Editing a minibinder against antibiotic biosynthesis monooxygenase

The starting design is an 82-residue helical minibinder that rests its first and third helices against the target, an antibiotic biosynthesis monooxygenase. All structures and binding effects here are computed, not measured.

Target sequence: MIARMWRGPVRKAQKQAYIEYLKETGLSDYAHTSGNRGVWLLCQDKGAEVEFTTLTLWDSIESIKAFAGEDYERARYYPRDREFLTRFDPKVEHFEVVEVAPR

Starting design: SLMRDMIEFLKELAALSEEEIKELKENDPLFAGAFATFERYKKDIKHAFGEESAEELKAIDGSLESKAFYLKAIEILEKRLQ

Backbone model:
Amino acid sequence: MIARMWRGPVRKAQKQAYIEYLKETGLSDYAHTSGNRGVWLLCQDKGAEVEFTTLTLWDSIESIKAFAGEDYERARYYPRDREFLTRFDPKVEHFEVVEVAPR
Amino acid sequence: SLMRDMIEFLKELAALSEEEIKELKENDPLFAGAFATFERYKKDIKHAFGEESAEELKAIDGSLESKAFYLKAIEILEKRLQ
């Protein structure tokens, strides 16, 4: 199982608007991608900005390619992200999931 | 909505030359990332455009990267929003 982590900062005043945009775009796409096992949409107050993180779980790299394409390390964006994001990372991080401890 | 976002991106593509698109894909992380989103939708063209529309779009010239394709796709999607 693979974890994929994307981060993107927005201006603090745009926090709620960006949450709604992410629900319409990225979160909807995860729900329609076979092999996705879940998503956490996280945010962290950084002062003038709020940094969003999407942490997604996937069956395999092949599953991620169905979402992100053959060049799966490339970040996916949506056109209106330019209205919100103050930084656009070209790539995202991937992790082997070694353990998921039960509650 | 994703459909509105896709229409807006298709309009951007239709206004650019092939050379401009290639340059932006290489040098603009936002454009490259949005193009990757569009490519995913092209891979599932029946889901994105519906079965009848997908056949019409494929018939244009067999290329899903032509200006003719972008313009027709805009027309189809705008009609579905009504």

Binder helix 3 runs along a target loop. Its Gly33 makes a backbone-to-backbone hydrogen bond with target Tyr77, flanked by nonpolar packing from binder Pro29 and Leu30 on one side and more polar contacts from binder Thr37, Arg40 and Tyr41 on the other. From helix 1, Asp5 and Phe9 lie against target Pro79, and Glu12 pairs with target Arg82. Each step edits the working design, meaning the best one so far, and is compared with it.

Step 1 is L30V, in helix 3. In terms of predicted binding, it is a setback from the working design. Binder Leu30 nestles against target Tyr77, Arg82 and Phe88. The variant cannot be placed reliably on the target, so its contacts are unknown, but valine is probably too short to fill that patch, and its branching near the backbone suits a helix less well. Leucine stays.

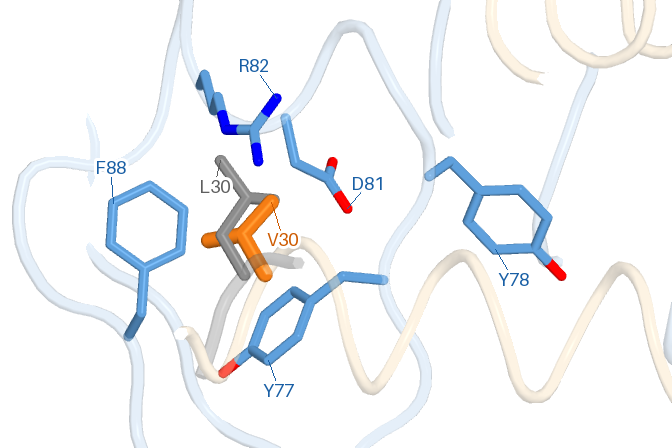
L30V, with the old side chain in gray, the new one in orange, and target Tyr77, Arg82, Phe88 and their neighbors in blue. Each close-up shows one of several predicted models, with close polar atoms joined by dashes; the description keeps to bonds found in a majority of the models.

Step 2, E12K/G33S, appears in this model to leave the binder much worse at binding the target. Lysine puts a positive charge where binder Glu12 forms a salt bridge with target Arg82, while serine adds a side chain where the two backbones meet. No dependable pose emerges, and either edit could be responsible. Both are dropped.

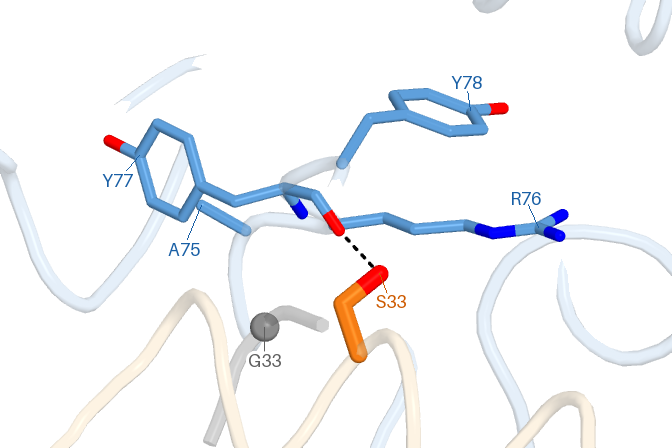
G33S beside target Ala75, Arg76, Tyr77 and Tyr78.

Step 3 sets L30V/R40K against the working design: predicted weaker, and not kept. Binder Arg40 forms a salt bridge with target Asp29 and a hydrogen bond with target Thr33. Lysine retains the charge but lacks arginine's broad hydrogen-bonding head. The new pose is uncertain, and since L30V already loses on its own, all we learn is that lysine does not rescue it.

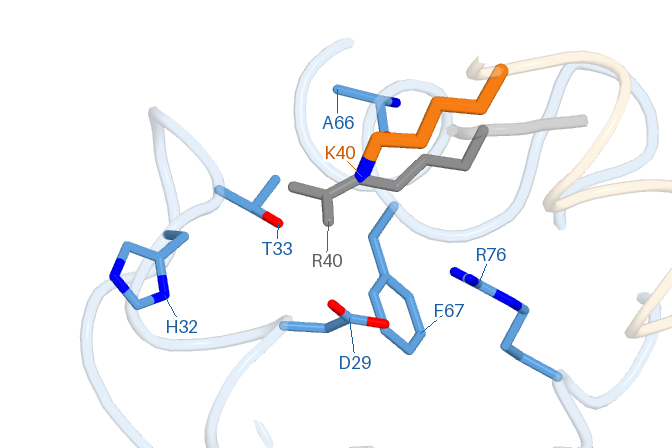
R40K with target residues including Asp29, His32, Thr33 and Arg76.

Step 4 is G33Y, and for computed binding it is a large move backward. Having no side chain, binder Gly33 can come close enough to bond to the backbone of target Tyr77. An aromatic ring plausibly forces the chains apart, though there is no trustworthy structure to confirm that. Glycine stays.

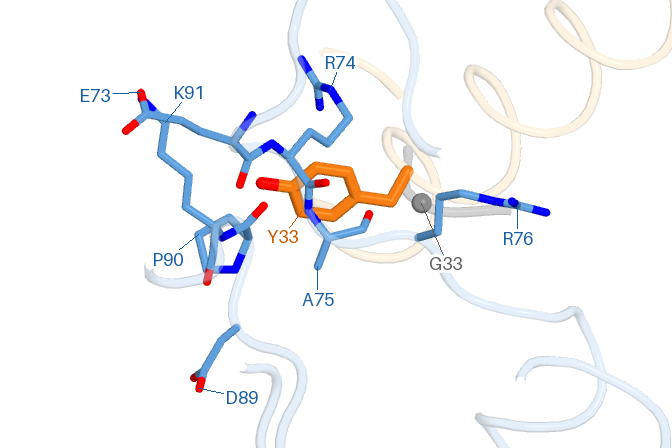
G33Y laid onto the earlier design's pose, near target Arg74, Ala75, Arg76 and Pro90.

Step 5, L2V, leaves the modelled binder no better or worse at binding. Binder Leu2, at the start of helix 1, only grazes target Glu24, Thr25, Asp29 and Tyr78, and valine brushes Glu24 alone. Elsewhere, binder Arg40 picks up packing against target Arg76, with no net benefit. Such light contacts seem to matter little, and the edit is not adopted.

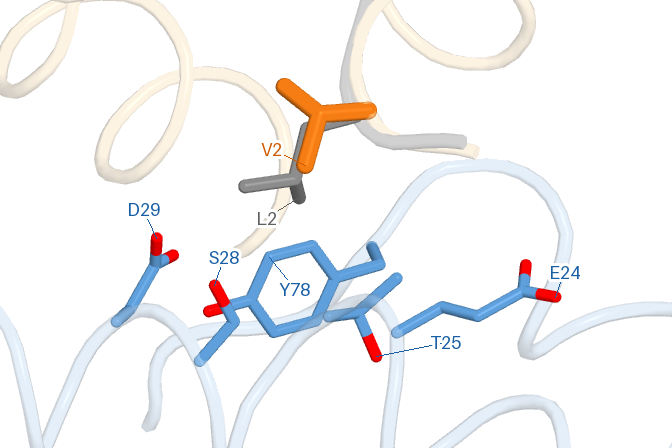
L2V with target Glu24, Thr25, Ser28, Asp29 and Tyr78.

Step 6 is P29I/T37F versus the working design: weaker in the prediction. Binder Pro29 sits against target Phe88 and Pro90. Binder Thr37 packs against target Arg76 and Tyr78, and hydrogen-bonds to that arginine and to the backbone of target Tyr77. Phenylalanine gives up the hydroxyl and adds bulk, a plausible cost, but with two edits and an unsettled pose the blame cannot be divided. Neither is kept.

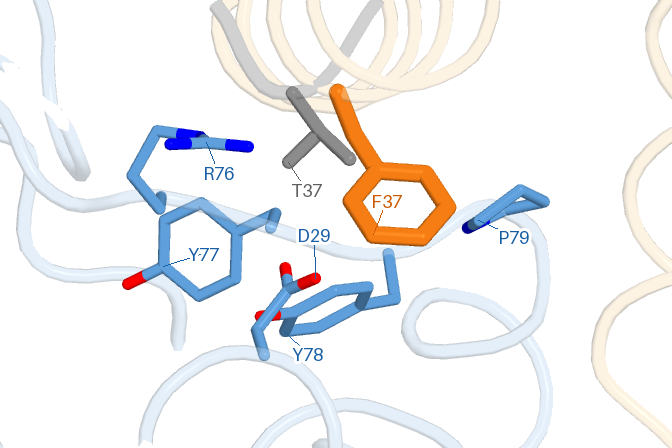
T37F among target Asp29, Arg76, Tyr77, Tyr78 and Pro79.

Step 7 is G33D, which in terms of expected binding falls far behind the working design. An acid might look like a partner for nearby target Arg74 and Arg76, yet the variant finds no convincing fit. Crowding at the backbone contact with target Tyr77 likely outweighs any attraction, and the edit is discarded.

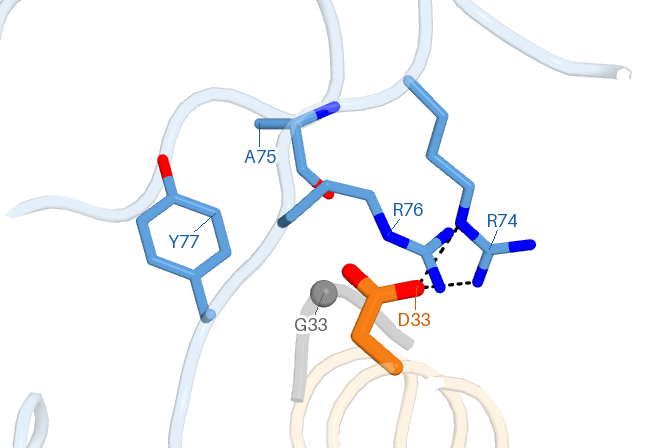
G33D next to target Arg74, Ala75, Arg76 and Tyr77.

Step 8, D5L/G33I, appears to make the binder far worse at binding in this model. Binder Asp5 hydrogen-bonds to target Tyr21 and packs against both it and target Pro79. Leucine's side chain cannot make that bond, and isoleucine brings a branched group to the glycine site. The new contacts are unresolved, although the earlier edits at binder position 33 suggest G33I could be enough to explain the loss. The pair is dropped.

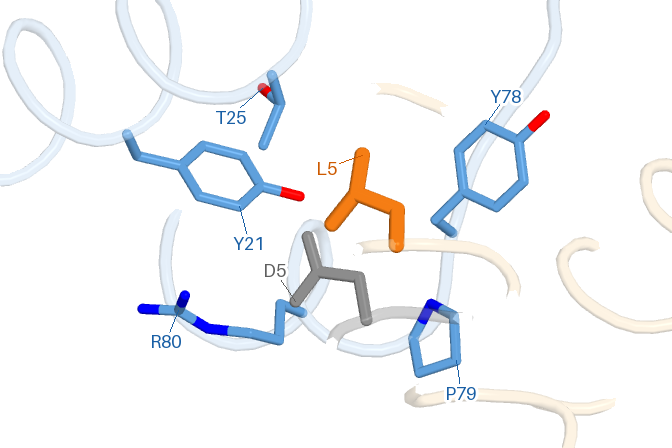
D5L with target Tyr21, Thr25, Tyr78, Pro79 and Arg80.

Step 9 compares L30D/Y41F with the working design: predicted much weaker, so nothing carries forward. Aspartate puts a charge where binder Leu30 meets the rings of target Tyr77 and Phe88, which may be costly even with target Arg82 nearby. Phenylalanine removes the hydroxyl that lets binder Tyr41 hydrogen-bond to target Asp29. There is no reliable pose, and the two effects cannot be separated.

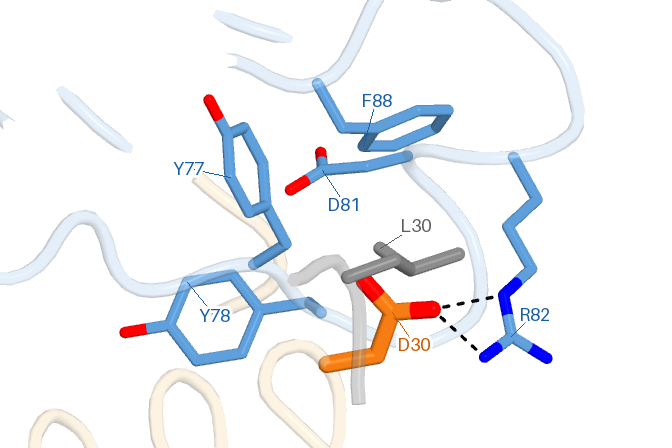
L30D facing target Tyr77, Tyr78, Asp81, Arg82 and Phe88.

Step 10 is L30F/G33A, a major setback for modelled binding. Phenylalanine keeps binder position 30 nonpolar but changes its shape, and alanine adds just a methyl group beside the backbone bond to target Tyr77. Even that may be too much, but the placement is doubtful and the larger ring could equally be at fault. The working design is unchanged.

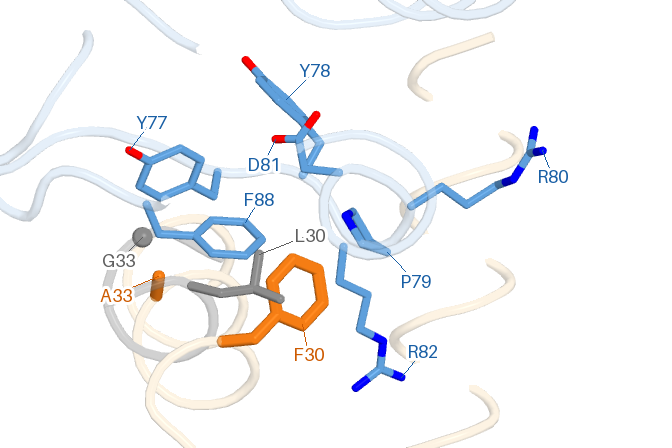
L30F/G33A with target residues including Tyr77, Arg82 and Phe88.

Step 11, T37W, is predicted to leave the binder worse at binding the target. Tryptophan is unlikely to reproduce threonine's short-range hydrogen bonds to target Arg76 and the Tyr77 backbone. With no firm pose to inspect, the inference is that extra surface does not make up for losing a compact polar fit. Threonine stays.

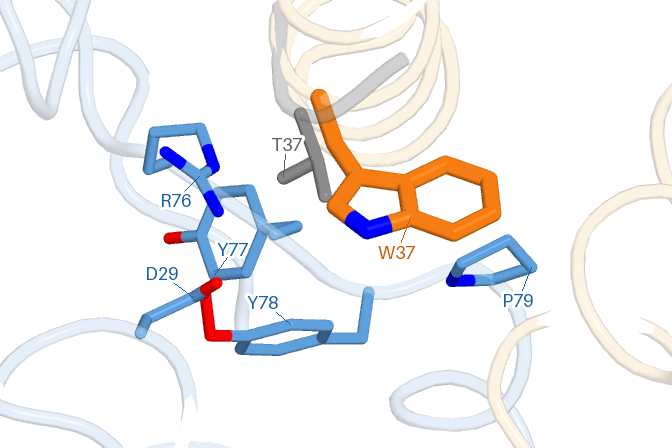
T37W beside target Asp29, Arg76, Tyr77, Tyr78 and Pro79.

Step 12 is T37D against the working design: computed to be far weaker, and set aside. Aspartate is small and polar, but its charged side chain cannot donate a hydrogen bond and has no methyl to lay against target Arg76 and Tyr78. Target Asp29 may also repel it. The variant's own contacts cannot be established, but small size alone seems insufficient here.

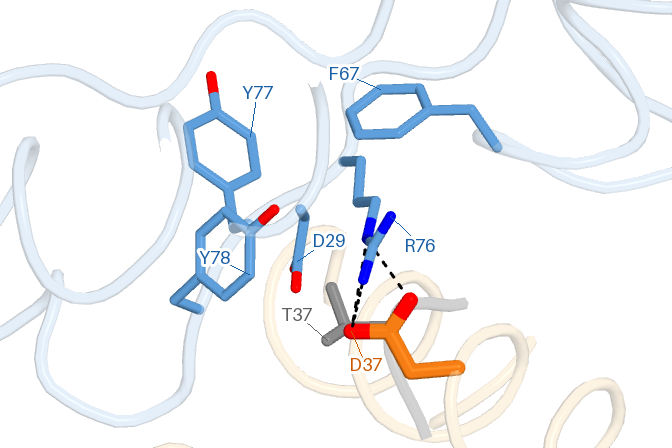
T37D with target Asp29, Phe67, Arg76, Tyr77 and Tyr78.

Step 13 is L2M, neither a gain nor a loss in predicted binding. Like valine, methionine retains only a glancing contact with target Glu24 out of leucine's already faint set. That fits a tolerant position at the rim of the interface, and the working design keeps leucine.

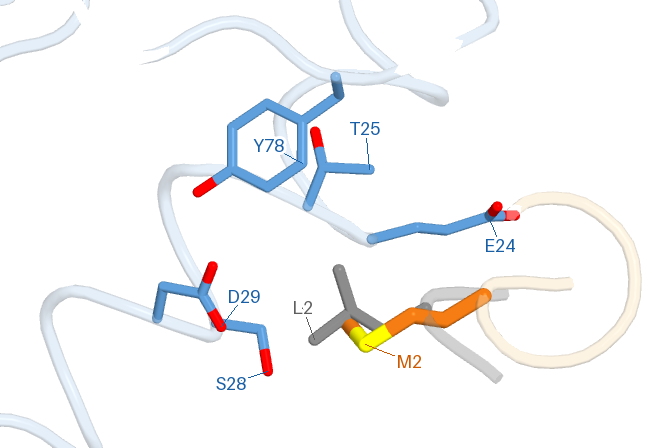
L2M near target Glu24, Thr25, Ser28, Asp29 and Tyr78.

Step 14, D5L/E12L, appears to leave the modelled binder much poorer at binding. It removes both helix 1 acids that bond to the target, one to Tyr21 and the other to Arg82, and yields no credible pose. At least one of these polar contacts probably matters, though this pair cannot tell us which. Both acids stay.

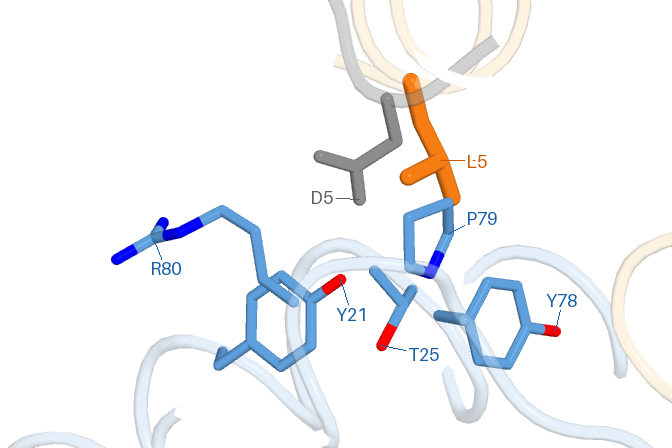
D5L laid onto the earlier design's pose, with target Tyr21, Pro79 and Arg80.

Step 15 is A34V versus the working design: predicted much stronger. Binder Ala34, in helix 3, scarcely reaches target Tyr77, whereas valine packs against target Tyr77, Tyr78 and Pro79. Its two extra methyl groups seem to fill spare room beside those rings. Binder Arg40 also gains packing against target Arg76, but that happens without benefit in step 5, so valine's own contacts are the likelier cause. A34V enters the working design.

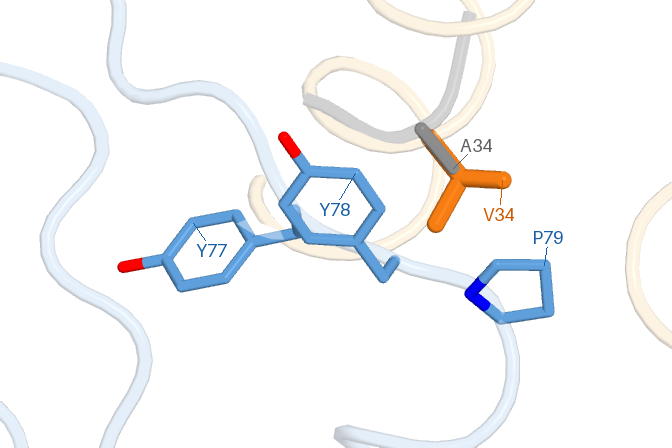
A34V with target Tyr77, Tyr78 and Pro79.

Step 16 adds L24K/I45G, and in terms of predicted binding it is a large improvement over the working design. Binder positions 24, in helix 2, and 45, in helix 4, make no lasting target contact before or after. Elsewhere, binder Arg40 gains hydrogen bonds to the backbone of target His32 and to target Thr33, the latter also seen in the starting design. The helices may settle differently, but the contacts do not really explain so large a gain, and neither edit can be credited alone. Both are carried forward.

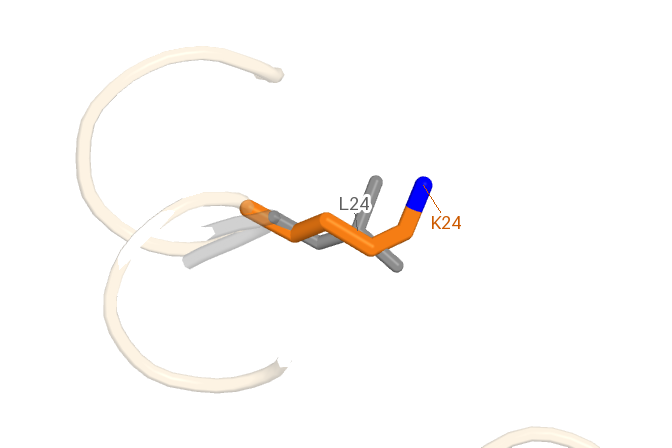
L24K, with no target residue close enough to be drawn.

Step 17, G33L, appears in this model to leave the binder far worse at binding. Binder Gly33 still bonds to the backbone of target Tyr77 in the working design, and with leucine there the complex has no well-defined arrangement. Lack of room is again the likely reason, and the edit is dropped.

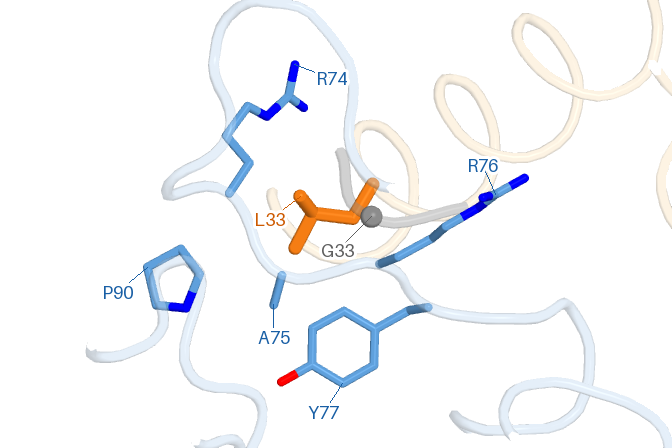
G33L beside target Arg74, Ala75, Arg76, Tyr77 and Pro90.

The best design overall is the one from step 16, carrying L24K/A34V/I45G. Its interface is modelled with confidence, and it is predicted to bind far better than the start.

Final design: SLMRDMIEFLKELAALSEEEIKEKKENDPLFAGVFATFERYKKDGKHAFGEESAEELKAIDGSLESKAFYLKAIEILEKRLQ

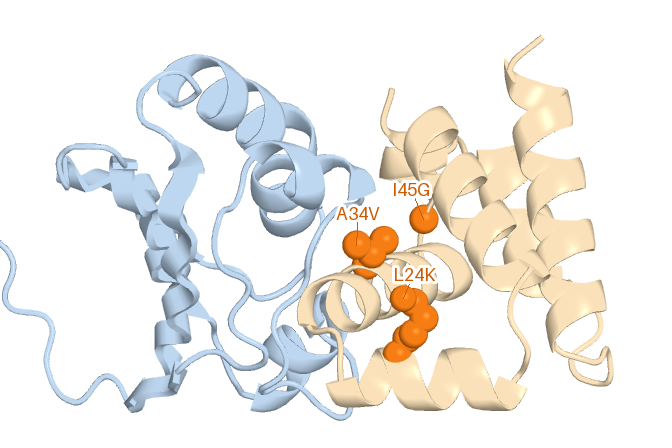
The whole final complex, with the target in pale blue, the binder in pale orange and the side chains that differ from the start as orange spheres.

Against this target, the predictions favor a helix fitted closely to the target stretch from Arg76 to Pro79. On the binder, that means glycine at 33 for the backbone hydrogen bond, a compact nonpolar valine at 34, threonine at 37 for both hydrogen bonding and packing, and leucine at 30 to reach target Tyr77, Arg82 and Phe88.

Around that center, the favored design keeps polar partners: binder Glu12 for target Arg82, binder Arg40 for target His32 and Thr33, and binder Tyr41 and His47 for target Asp29. Binder Asp5 ends up against target Pro79 and Arg80, and binder Pro29 against target Phe88 and Pro90. None of these is edited alone, so their individual weight is uncertain. Binder position 2 accepts the other nonpolar residues tried, while binder Lys24 and Gly45 are favored as a pair despite making no steady target contact.

The predictions argue against adding a side chain at binder position 33, shortening or charging position 30, putting an aromatic or acidic residue at 37, and swapping both Asp5 and Glu12 for leucine.